The target was a lipid/polyisoprenoid-binding YceI-like domain-containing protein from Brevundimonas.

Target sequence: MAPASGPAAFTYEEPDDISGYYLPASDAEAGGYVLDHVFLGQPAEFEAWQAGTRSATFAPVMLEFQNAATTQRIGMEADGPGRGIRVLPTRYSLDGGRVHFEGTARPIGRVVFDGRLDKDALASAKRNLGGAETPVVVGRLKVGGEVVENVRLAWFGGD

Starting minibinder: MGKLVIKKDGKKVKEIDLPFTLAGIDVIFYFPDKDHEYALQINDKETGKTYLIESNDASDFVYLIKWAFIKIFRLRKKLKKLQ

Modelled complex:
């Protein structure tokens, strides 16, 4: 019998499709950075990541931030969404409604998010196509040494 | 009416009308070349914003396109509420 070697770095135990883009209902700023969104991928993307097929640019759980000093004005932005700071996971756990993420990226440093997804709220958001912007994830964000409590995220599926 | 323009080696090789649901949106797809594999430009004439998307990773490319459209339609919705 082999002893347990330690906790798995990447856990995905969600029977329902929770894929989408999760956007803060109000500004969530820590460490000089504002959380732009949390991305959760499709089941197939989680399967690939779990199996060790891991891209240096894309993961099934990603957080993107904007520098707090930077302002994007309507009609002045020439670049696509890639101007932010994307953080790829060193660890995530998606199980039983938990949404946990750990990652590191320059210049932002270490990022930790730990929250709970309300599956009934997500189902309601999907029926409304995200129009009401009702929070479906509530969690805690840490960027470096700064913590933001009560971060609320609304769901958007795309198109 | 929105349009999809496909370019190869700097030249337009095809132009396709987009569905009515994408009114006011022009898209330019650039065939891969020596500098990149995937490139797309989205012009939202309603808001005046332009989104340039480039990636060497197909999953990343799709992710960025979907995110750009979320931003476009959220911005359009915000502007309508201000009127």
């Amino acid at each position: 019998m082999a002893p347990a070697s330690g906790p798995a770095a990447f856990t995905y135990e969600e029977p329902d499709d929770i894929s989408g883009y999760y956007l803060p209902a109000s500004d969530a700023e820590a460490g000089g950075y504002v959380l732009d969104h949390v991305f959760l991928g499709q089941p197939a993307e989680f399967e690939a990541w779990q199996a060790g097929t891991r891209s240096a640019t894309f993961a099934p759980v990603m957080l993107e931030f904007q520098n707090a000093a930077t302002t994007q004005r309507i009609g002045m932005e020439a670049d696509g969404p890639g101007r932010g700071i994307r953080v790829l996971p060193t660890r995530y756990s998606l199980d039983g409604g938990r949404v946990h993420f750990e990652g590191t990226a320059r210049p932002i440093g270490r990022v930790v998010f730990d929250g709970r997804l309300d599956k009934d709220a997500l189902a309601s958001a999907k029926r409304n196509l995200g129009g009401a912007e009702t929070p479906v994830v509530v969690g805690r964000l840490k960027v470096g040494g700064e913590v933001v409590e009560n971060v609320r995220l609304a769901w958007f599926g795309g198109d | 009416m929105g349009k999809l323009v496909i370019k190869k080696d700097g030249k337009k090789v095809k132009e396709i009308d987009l569905p009515f649901t994408l009114a006011g949106i022009d898209v330019i797809f650039y065939f891969p070349d020596k500098d990149h594999e995937y490139a797309l430009q989205i012009n939202d004439k309603e808001t005046g914003k332009t989104y340039l998307i480039e990636s060497n990773d197909a999953s990343d490319f799709v992710y960025l396109i979907k995110w750009a459209f979320i931003k476009i339609f959220r911005l359009r919705k915000k502007l309508k509420k201000l009127q």

All structures and outcomes here were computed, and none was tested experimentally.

## Step 1

Four binder mutations came first: aspartate 57 to tyrosine, aspartate 60 to asparagine, alanine 68 to leucine and lysine 77 to glutamine. The old residues had respectively contacted target Ser55 and Thr57, Arg86, Pro81, and Gly131. Relative to the starting design, the first incumbent, predicted association weakened greatly. No reliable pose emerged; losing the salt bridge to target Arg86 possibly contributed.

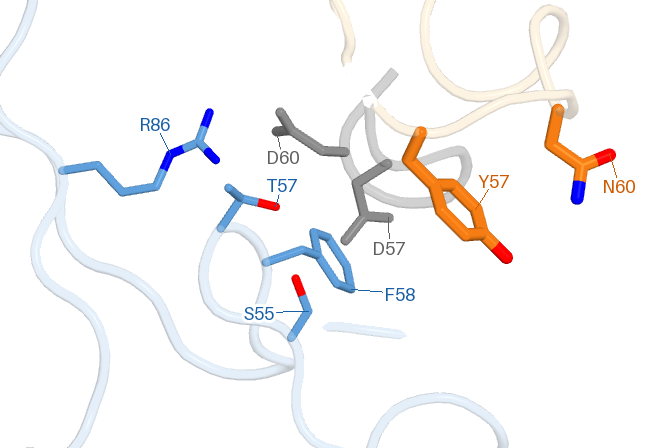
Aspartate 57 to tyrosine and aspartate 60 to asparagine, overlaid on the earlier pose near target Ser55, Thr57 and Arg86, with old side chains gray, new ones orange and target residues blue. Throughout, dashed lines are the polar contacts of just the one model drawn; the discussion ignores those that don't recur across predictions.

## Step 2

Aspartate 60 to serine accompanied isoleucine 70 to alanine. The aspartate had paired with target Arg86, and the isoleucine had rested against Tyr21, Phe156 and Gly158. The binder ended up far weaker in prediction. Its placement was uncertain, plausibly because both a charge pair and hydrophobic bulk were gone.

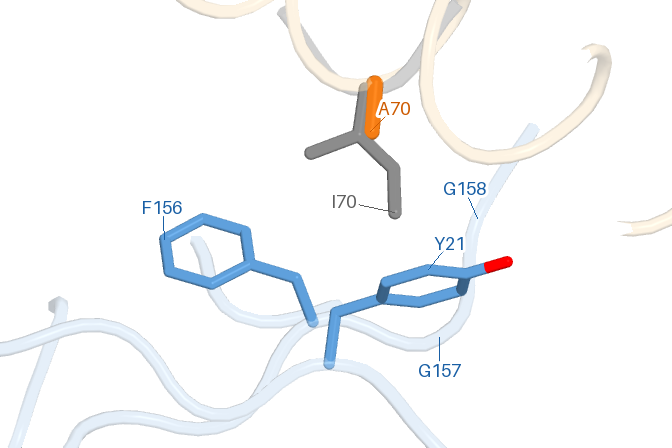
Isoleucine 70 to alanine, overlaid on the earlier pose near target Tyr21 and Phe156.

## Step 3

Lysine 66 to phenylalanine and arginine 74 to asparagine replaced residues lying against target Tyr21 and against Leu23 and Phe156, respectively. The target was predicted to find this a much looser partner. Without a dependable pose, the cause remained unclear.

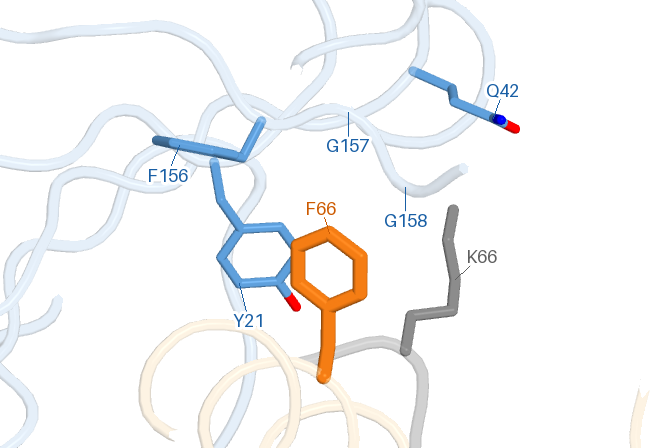
Lysine 66 to phenylalanine near target Tyr21 and Gly158.

## Step 4

The mutations were leucine 52 to valine, lysine 66 to isoleucine and leucine 75 to isoleucine. Only the lysine had a steady contact, with target Tyr21. Expected affinity fell sharply. No convincing complex formed; these beta-branched replacements may have suited the binder's helix poorly at 66 and 75.

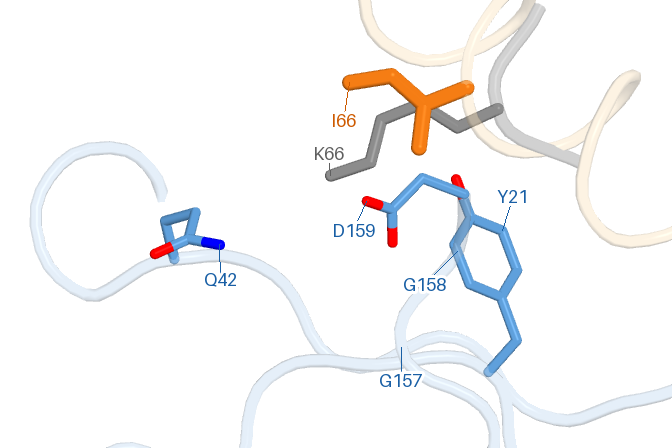
Lysine 66 to isoleucine, overlaid on the earlier pose near target Tyr21.

## Step 5

This step combined proline 19 to lysine, phenylalanine 20 to arginine, aspartate 60 to glutamate and phenylalanine 73 to arginine. The aspartate had bridged to target Arg86, and Phe73 had grazed target Asp159. Relative to the incumbent, modelled association strengthened, and all four were kept. Binder Glu60 retained the bridge and hydrogen-bonded to target Thr57, while binder Arg73 reached the backbone of target Asp159. Glutamate's extra length may have helped, though it was not tested alone.

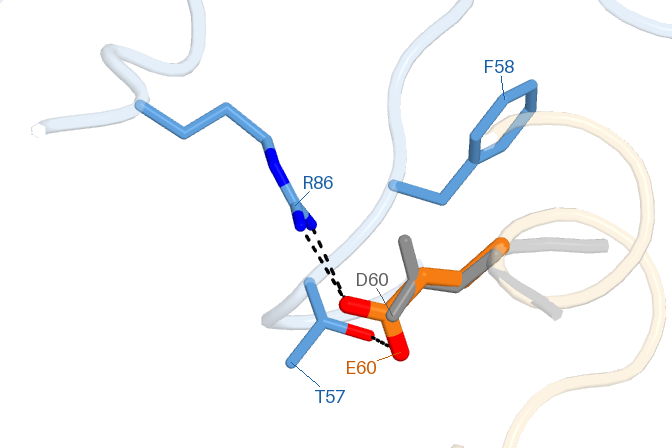
Aspartate 60 to glutamate near target Thr57, Phe58 and Arg86.

## Step 6

Serine 59 to asparagine, arginine 73 to leucine, arginine 76 to glutamine and lysine 80 to glutamate followed. The serine had touched target Phe58, and Arg73 had bonded to target Asp159. The binder came out weaker in prediction. Binder Asn59 still met Phe58, but the Asp159 bond vanished. Shedding positive charge may have hurt against this acidic target.

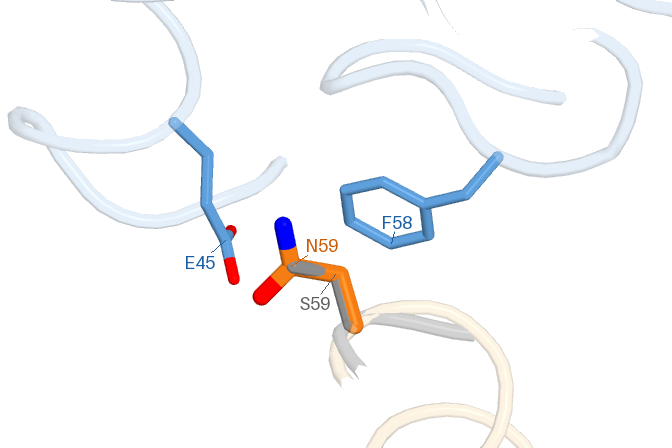
Serine 59 to asparagine near target Glu45 and Phe58.

## Step 7

Next came lysine 14 to arginine, tyrosine 63 to phenylalanine, arginine 74 to lysine and leucine 75 to glutamine. The tyrosine had nestled among target Tyr21, Phe39, Phe58, Met62 and Arg86, hydrogen-bonding to His37. Binder Lys14 and Arg74 had paired with target Glu45 and Glu133, and Leu75 had skimmed target Glu77. The modelled partnership became far looser. No pose was trustworthy, and the missing tyrosine hydroxyl was one suspect.

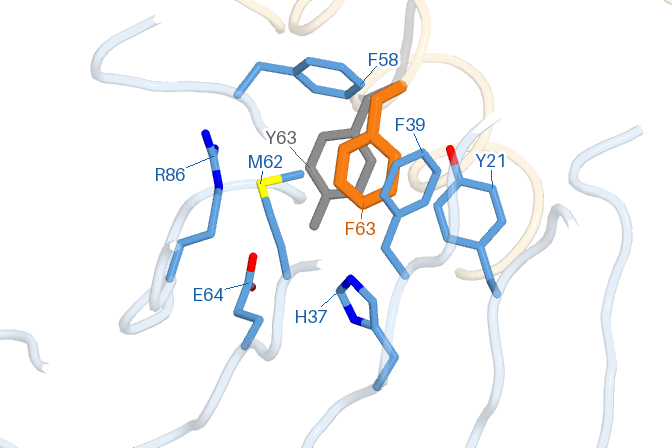
Tyrosine 63 to phenylalanine, overlaid on the earlier pose near target Tyr21, His37 and Phe39.

## Step 8

Phenylalanine 31 to proline joined serine 59 to asparagine and leucine 64 to glutamate. The serine had touched target Phe58, and the leucine target Pro81. Predicted affinity increased, making this the incumbent. Binder Glu64 added a salt bridge to target Arg86, perhaps offsetting its closeness to the target's own Glu64. Binder Lys19 and Arg20 also reached target Asp159 and Leu129.

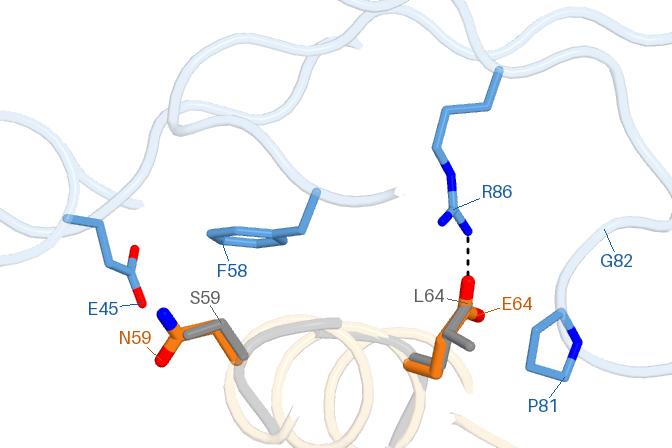
Leucine 64 to glutamate and serine 59 to asparagine near target Phe58, Pro81 and Arg86.

## Step 9

Glutamate 60 to tyrosine was paired with tryptophan 67 to threonine. The glutamate had engaged target Thr57, Phe58 and Arg86; the tryptophan had covered Tyr21, Leu23, Asp36 and His37. Against the incumbent, computed association weakened greatly. The pose moved, binder Tyr60 made no salt bridge, and binder Thr67 only hydrogen-bonded to target Tyr21. Lost charge and lost ring surface could both have mattered.

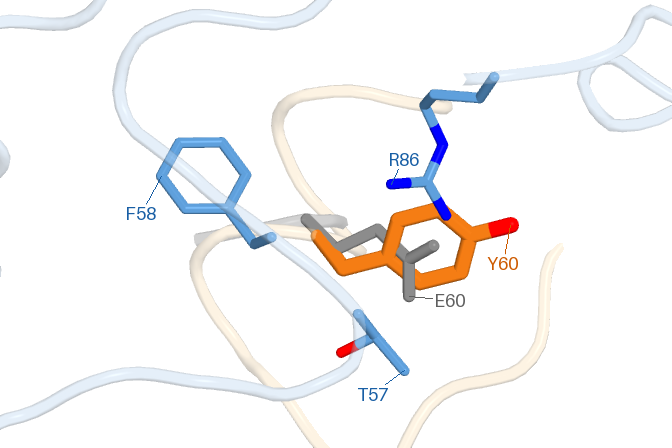
Glutamate 60 to tyrosine near target Thr57, Phe58 and Arg86.

## Step 10

Aspartate 33 to threonine and lysine 49 to tyrosine altered residues without steady target contacts in the incumbent. The binder ended up stronger in prediction, and both were carried forward. Binder Tyr49 and Tyr51 lay against target Gly80 and Pro81, and binder Lys71 bonded to the Gly80 backbone. Flat rings probably suited this exposed glycine-proline loop.

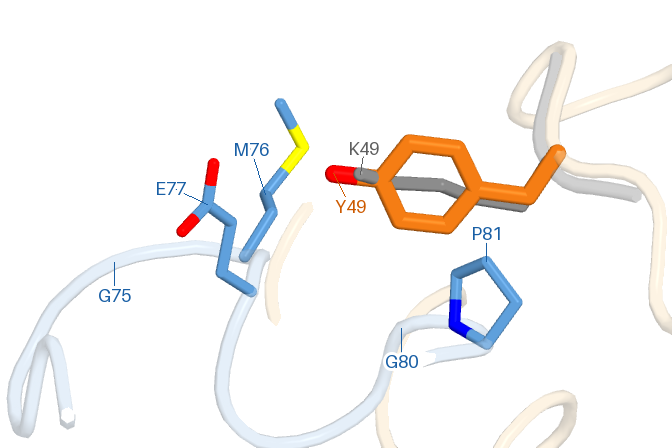
Lysine 49 to tyrosine near target Gly80 and Pro81.

## Step 11

The mutations were glutamate 54 to aspartate, phenylalanine 69 to serine and isoleucine 70 to valine. The phenylalanine had brushed target Gly158, and the isoleucine had contacted Tyr21, Phe156 and Gly158. The target was expected to find this a far looser partner. Binder Val70 no longer reached Gly158. As in step 2, shrinking this position may have cost packing, although other mutations accompanied it both times.

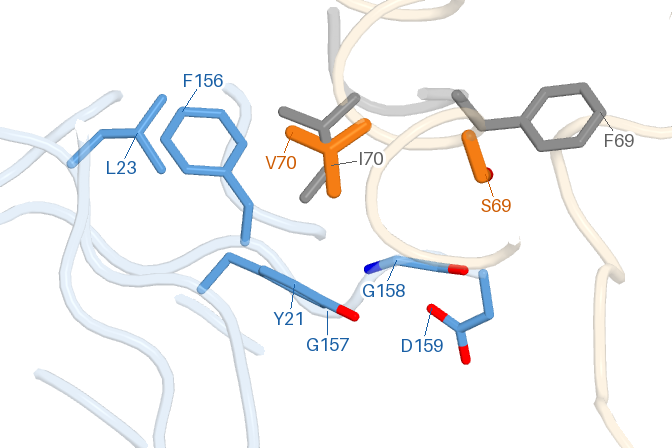
Isoleucine 70 to valine and phenylalanine 69 to serine near target Tyr21, Phe156 and Gly158.

## Step 12

Tyrosine 49 to lysine and glutamate 64 to leucine restored starting residues. The tyrosine had covered target Gly80 and Pro81, and the glutamate had paired with target Arg86. Predicted affinity stayed about level, and the incumbent was retained. Binder Leu64 and Trp67 now met target Pro81, suggesting an alternative way to cover that loop.

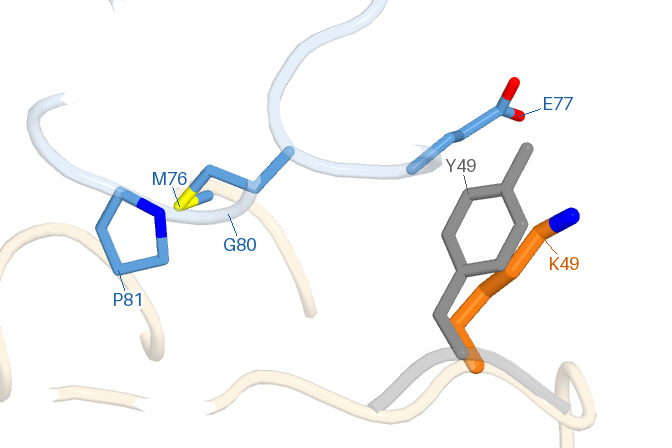
Tyrosine 49 to lysine near target Glu77, Gly80 and Pro81.

## Step 13

This step made threonine 47 to glycine, glutamate 54 to methionine, asparagine 59 to lysine and arginine 76 to methionine. Only the asparagine had steady contacts, with target Glu45 and Phe58. Relative to the incumbent, modelled association weakened greatly. Binder Lys59 kept both contacts, and the small interface changes did not explain the drop.

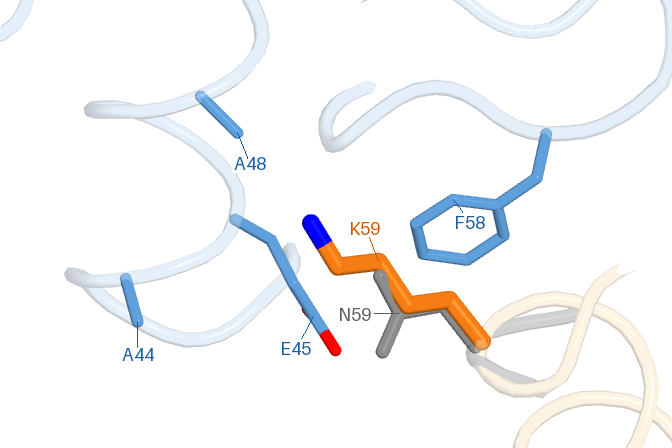
Asparagine 59 to lysine near target Glu45 and Phe58.

## Step 14

Asparagine 59 to glutamate came with lysine 66 to asparagine. The former residues had touched target Glu45 and Phe58, and Tyr21 and Gly158, respectively. The result was a weaker predicted binder. Binder Asn66 gained a backbone bond to target Asp159, but binder Glu59 lost touch with target Glu45, possibly through charge repulsion.

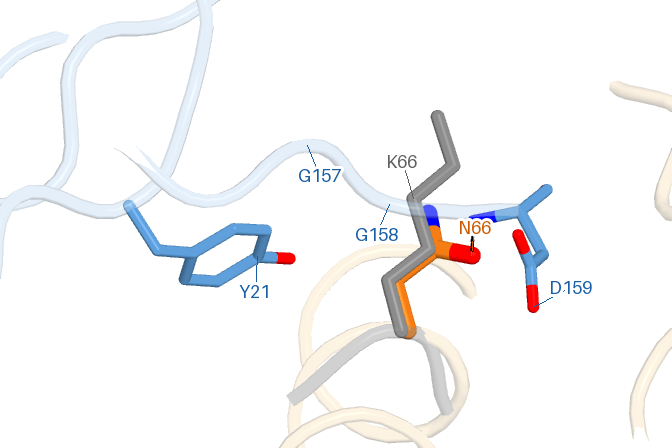
Lysine 66 to asparagine near target Tyr21, Gly158 and Asp159.

## Step 15

Aspartate 17 to histidine, arginine 20 to phenylalanine and valine 62 to methionine followed. The arginine had leaned on target Leu129; the aspartate and valine had grazed Asp159 and Tyr21. The computed partnership became much looser. Binder Phe20 made no steady contact, and binder Lys19 left target Asp159, hinting that this loop's grip mattered.

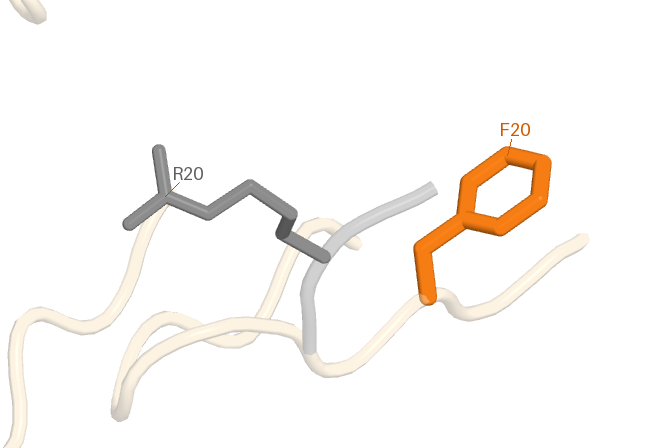
Arginine 20 to phenylalanine, with the old binder overlaid on the new pose and no target residue near enough to draw.

## Step 16

Phenylalanine 69 to methionine accompanied lysine 71 to tyrosine. The phenylalanine had skimmed target Gly158; the lysine had touched target Asp79 and bonded to the Gly80 and Gly82 backbones. Expected affinity decreased. Binder Tyr71 rested on target Gly80 and Pro81 and bonded to the Met76 backbone, perhaps a poor exchange for an amine among backbone carbonyls.

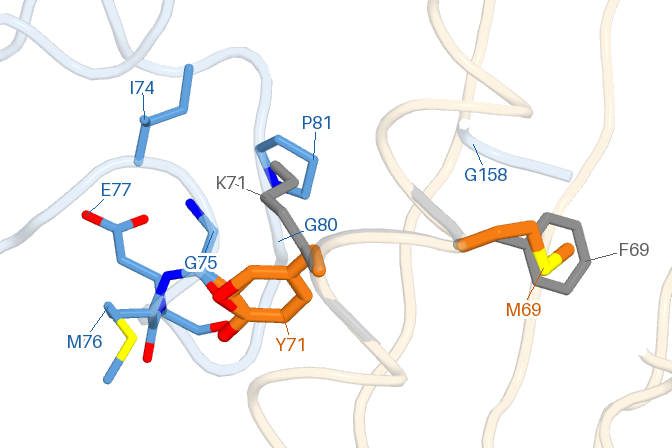
Lysine 71 to tyrosine and phenylalanine 69 to methionine near target Met76, Gly80, Pro81 and Gly158.

## Step 17

The mutations were aspartate 17 to glutamate, leucine 18 to valine, tyrosine 63 to valine and lysine 78 to asparagine. The first two had brushed target Asp159, the tyrosine had filled the pocket by target His37, and the lysine had paired with target Asp79. Against the incumbent, predicted association weakened greatly. Binder Val63 missed target His37, Glu64, Met62 and Arg86, and the Asp79 pairing disappeared. Valine was probably too short and nonpolar for the pocket.

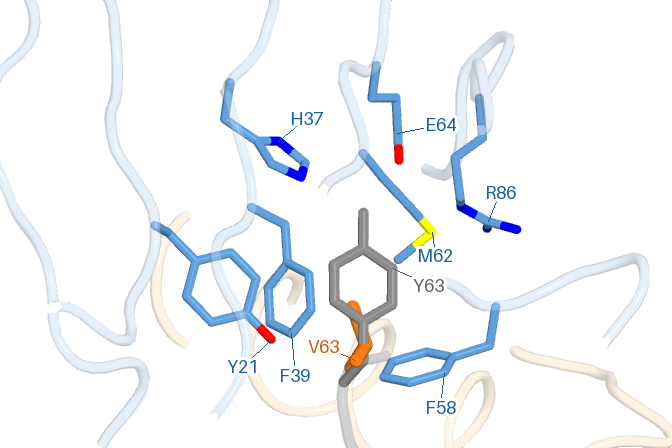
Tyrosine 63 to valine near target His37, Phe39, Met62 and Arg86.

## Step 18

This step combined glutamate 54 to methionine, glutamate 60 to alanine, glutamate 64 to aspartate and arginine 74 to tryptophan. Binder Glu60 and Glu64 had paired with target Arg86, and binder Arg74 had contacted target Leu23 and Asp79. The binder ended up far weaker in prediction. The pose shifted; binder Asp64 kept its bridge, but Ala60 and Trp74 made no firm contacts. Losing two charge pairs likely contributed.

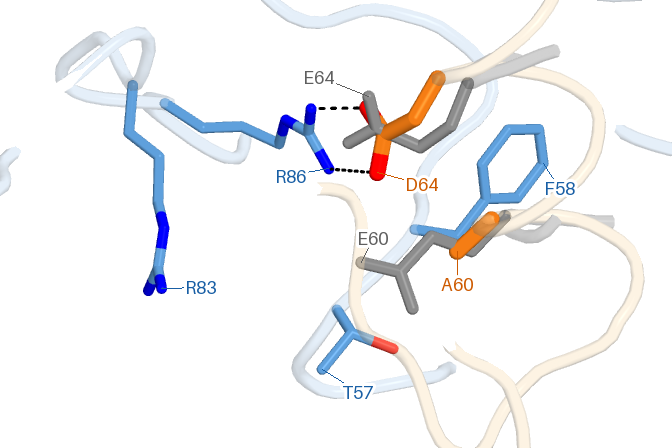
Glutamate 60 to alanine and glutamate 64 to aspartate near target Thr57, Phe58 and Arg86.

## The final design

The best design carried the mutations of steps 5, 8 and 10. It had a confidently modelled interface and was predicted to bind far better than the start.

Final sequence: MGKLVIKKDGKKVKEIDLKRTLAGIDVIFYPPTKDHEYALQINDKETGYTYLIESNDANEFVYEIKWAFIKIRRLRKKLKKLQ

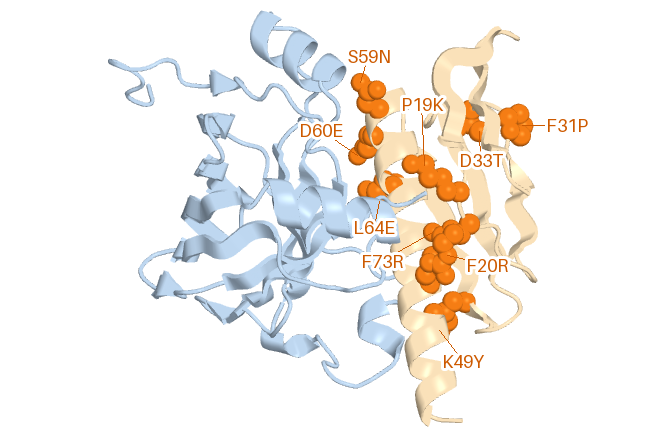
The final complex, with the target pale blue, the binder pale orange and side chains differing from the start as orange spheres.

Because mutations always came in groups, preferences at single positions remained inferences. The predictions favored a binder helix presenting Tyr63 to the target's aromatic pocket and His37, Trp67 to target Tyr21 and Leu23, and Ile70 to target Phe156. They favored an acid at binder position 60, with glutamate in the best design, facing target Arg86, and long basic side chains at 66, 71 and 74. Around target Pro81, binder Tyr49 with Glu64 served about as well as Lys49 with Leu64. Variants that shrank the hydrophobic anchors, removed the hydroxyl at 63, neutralized position 60 or replaced those basic residues all fared worse in prediction.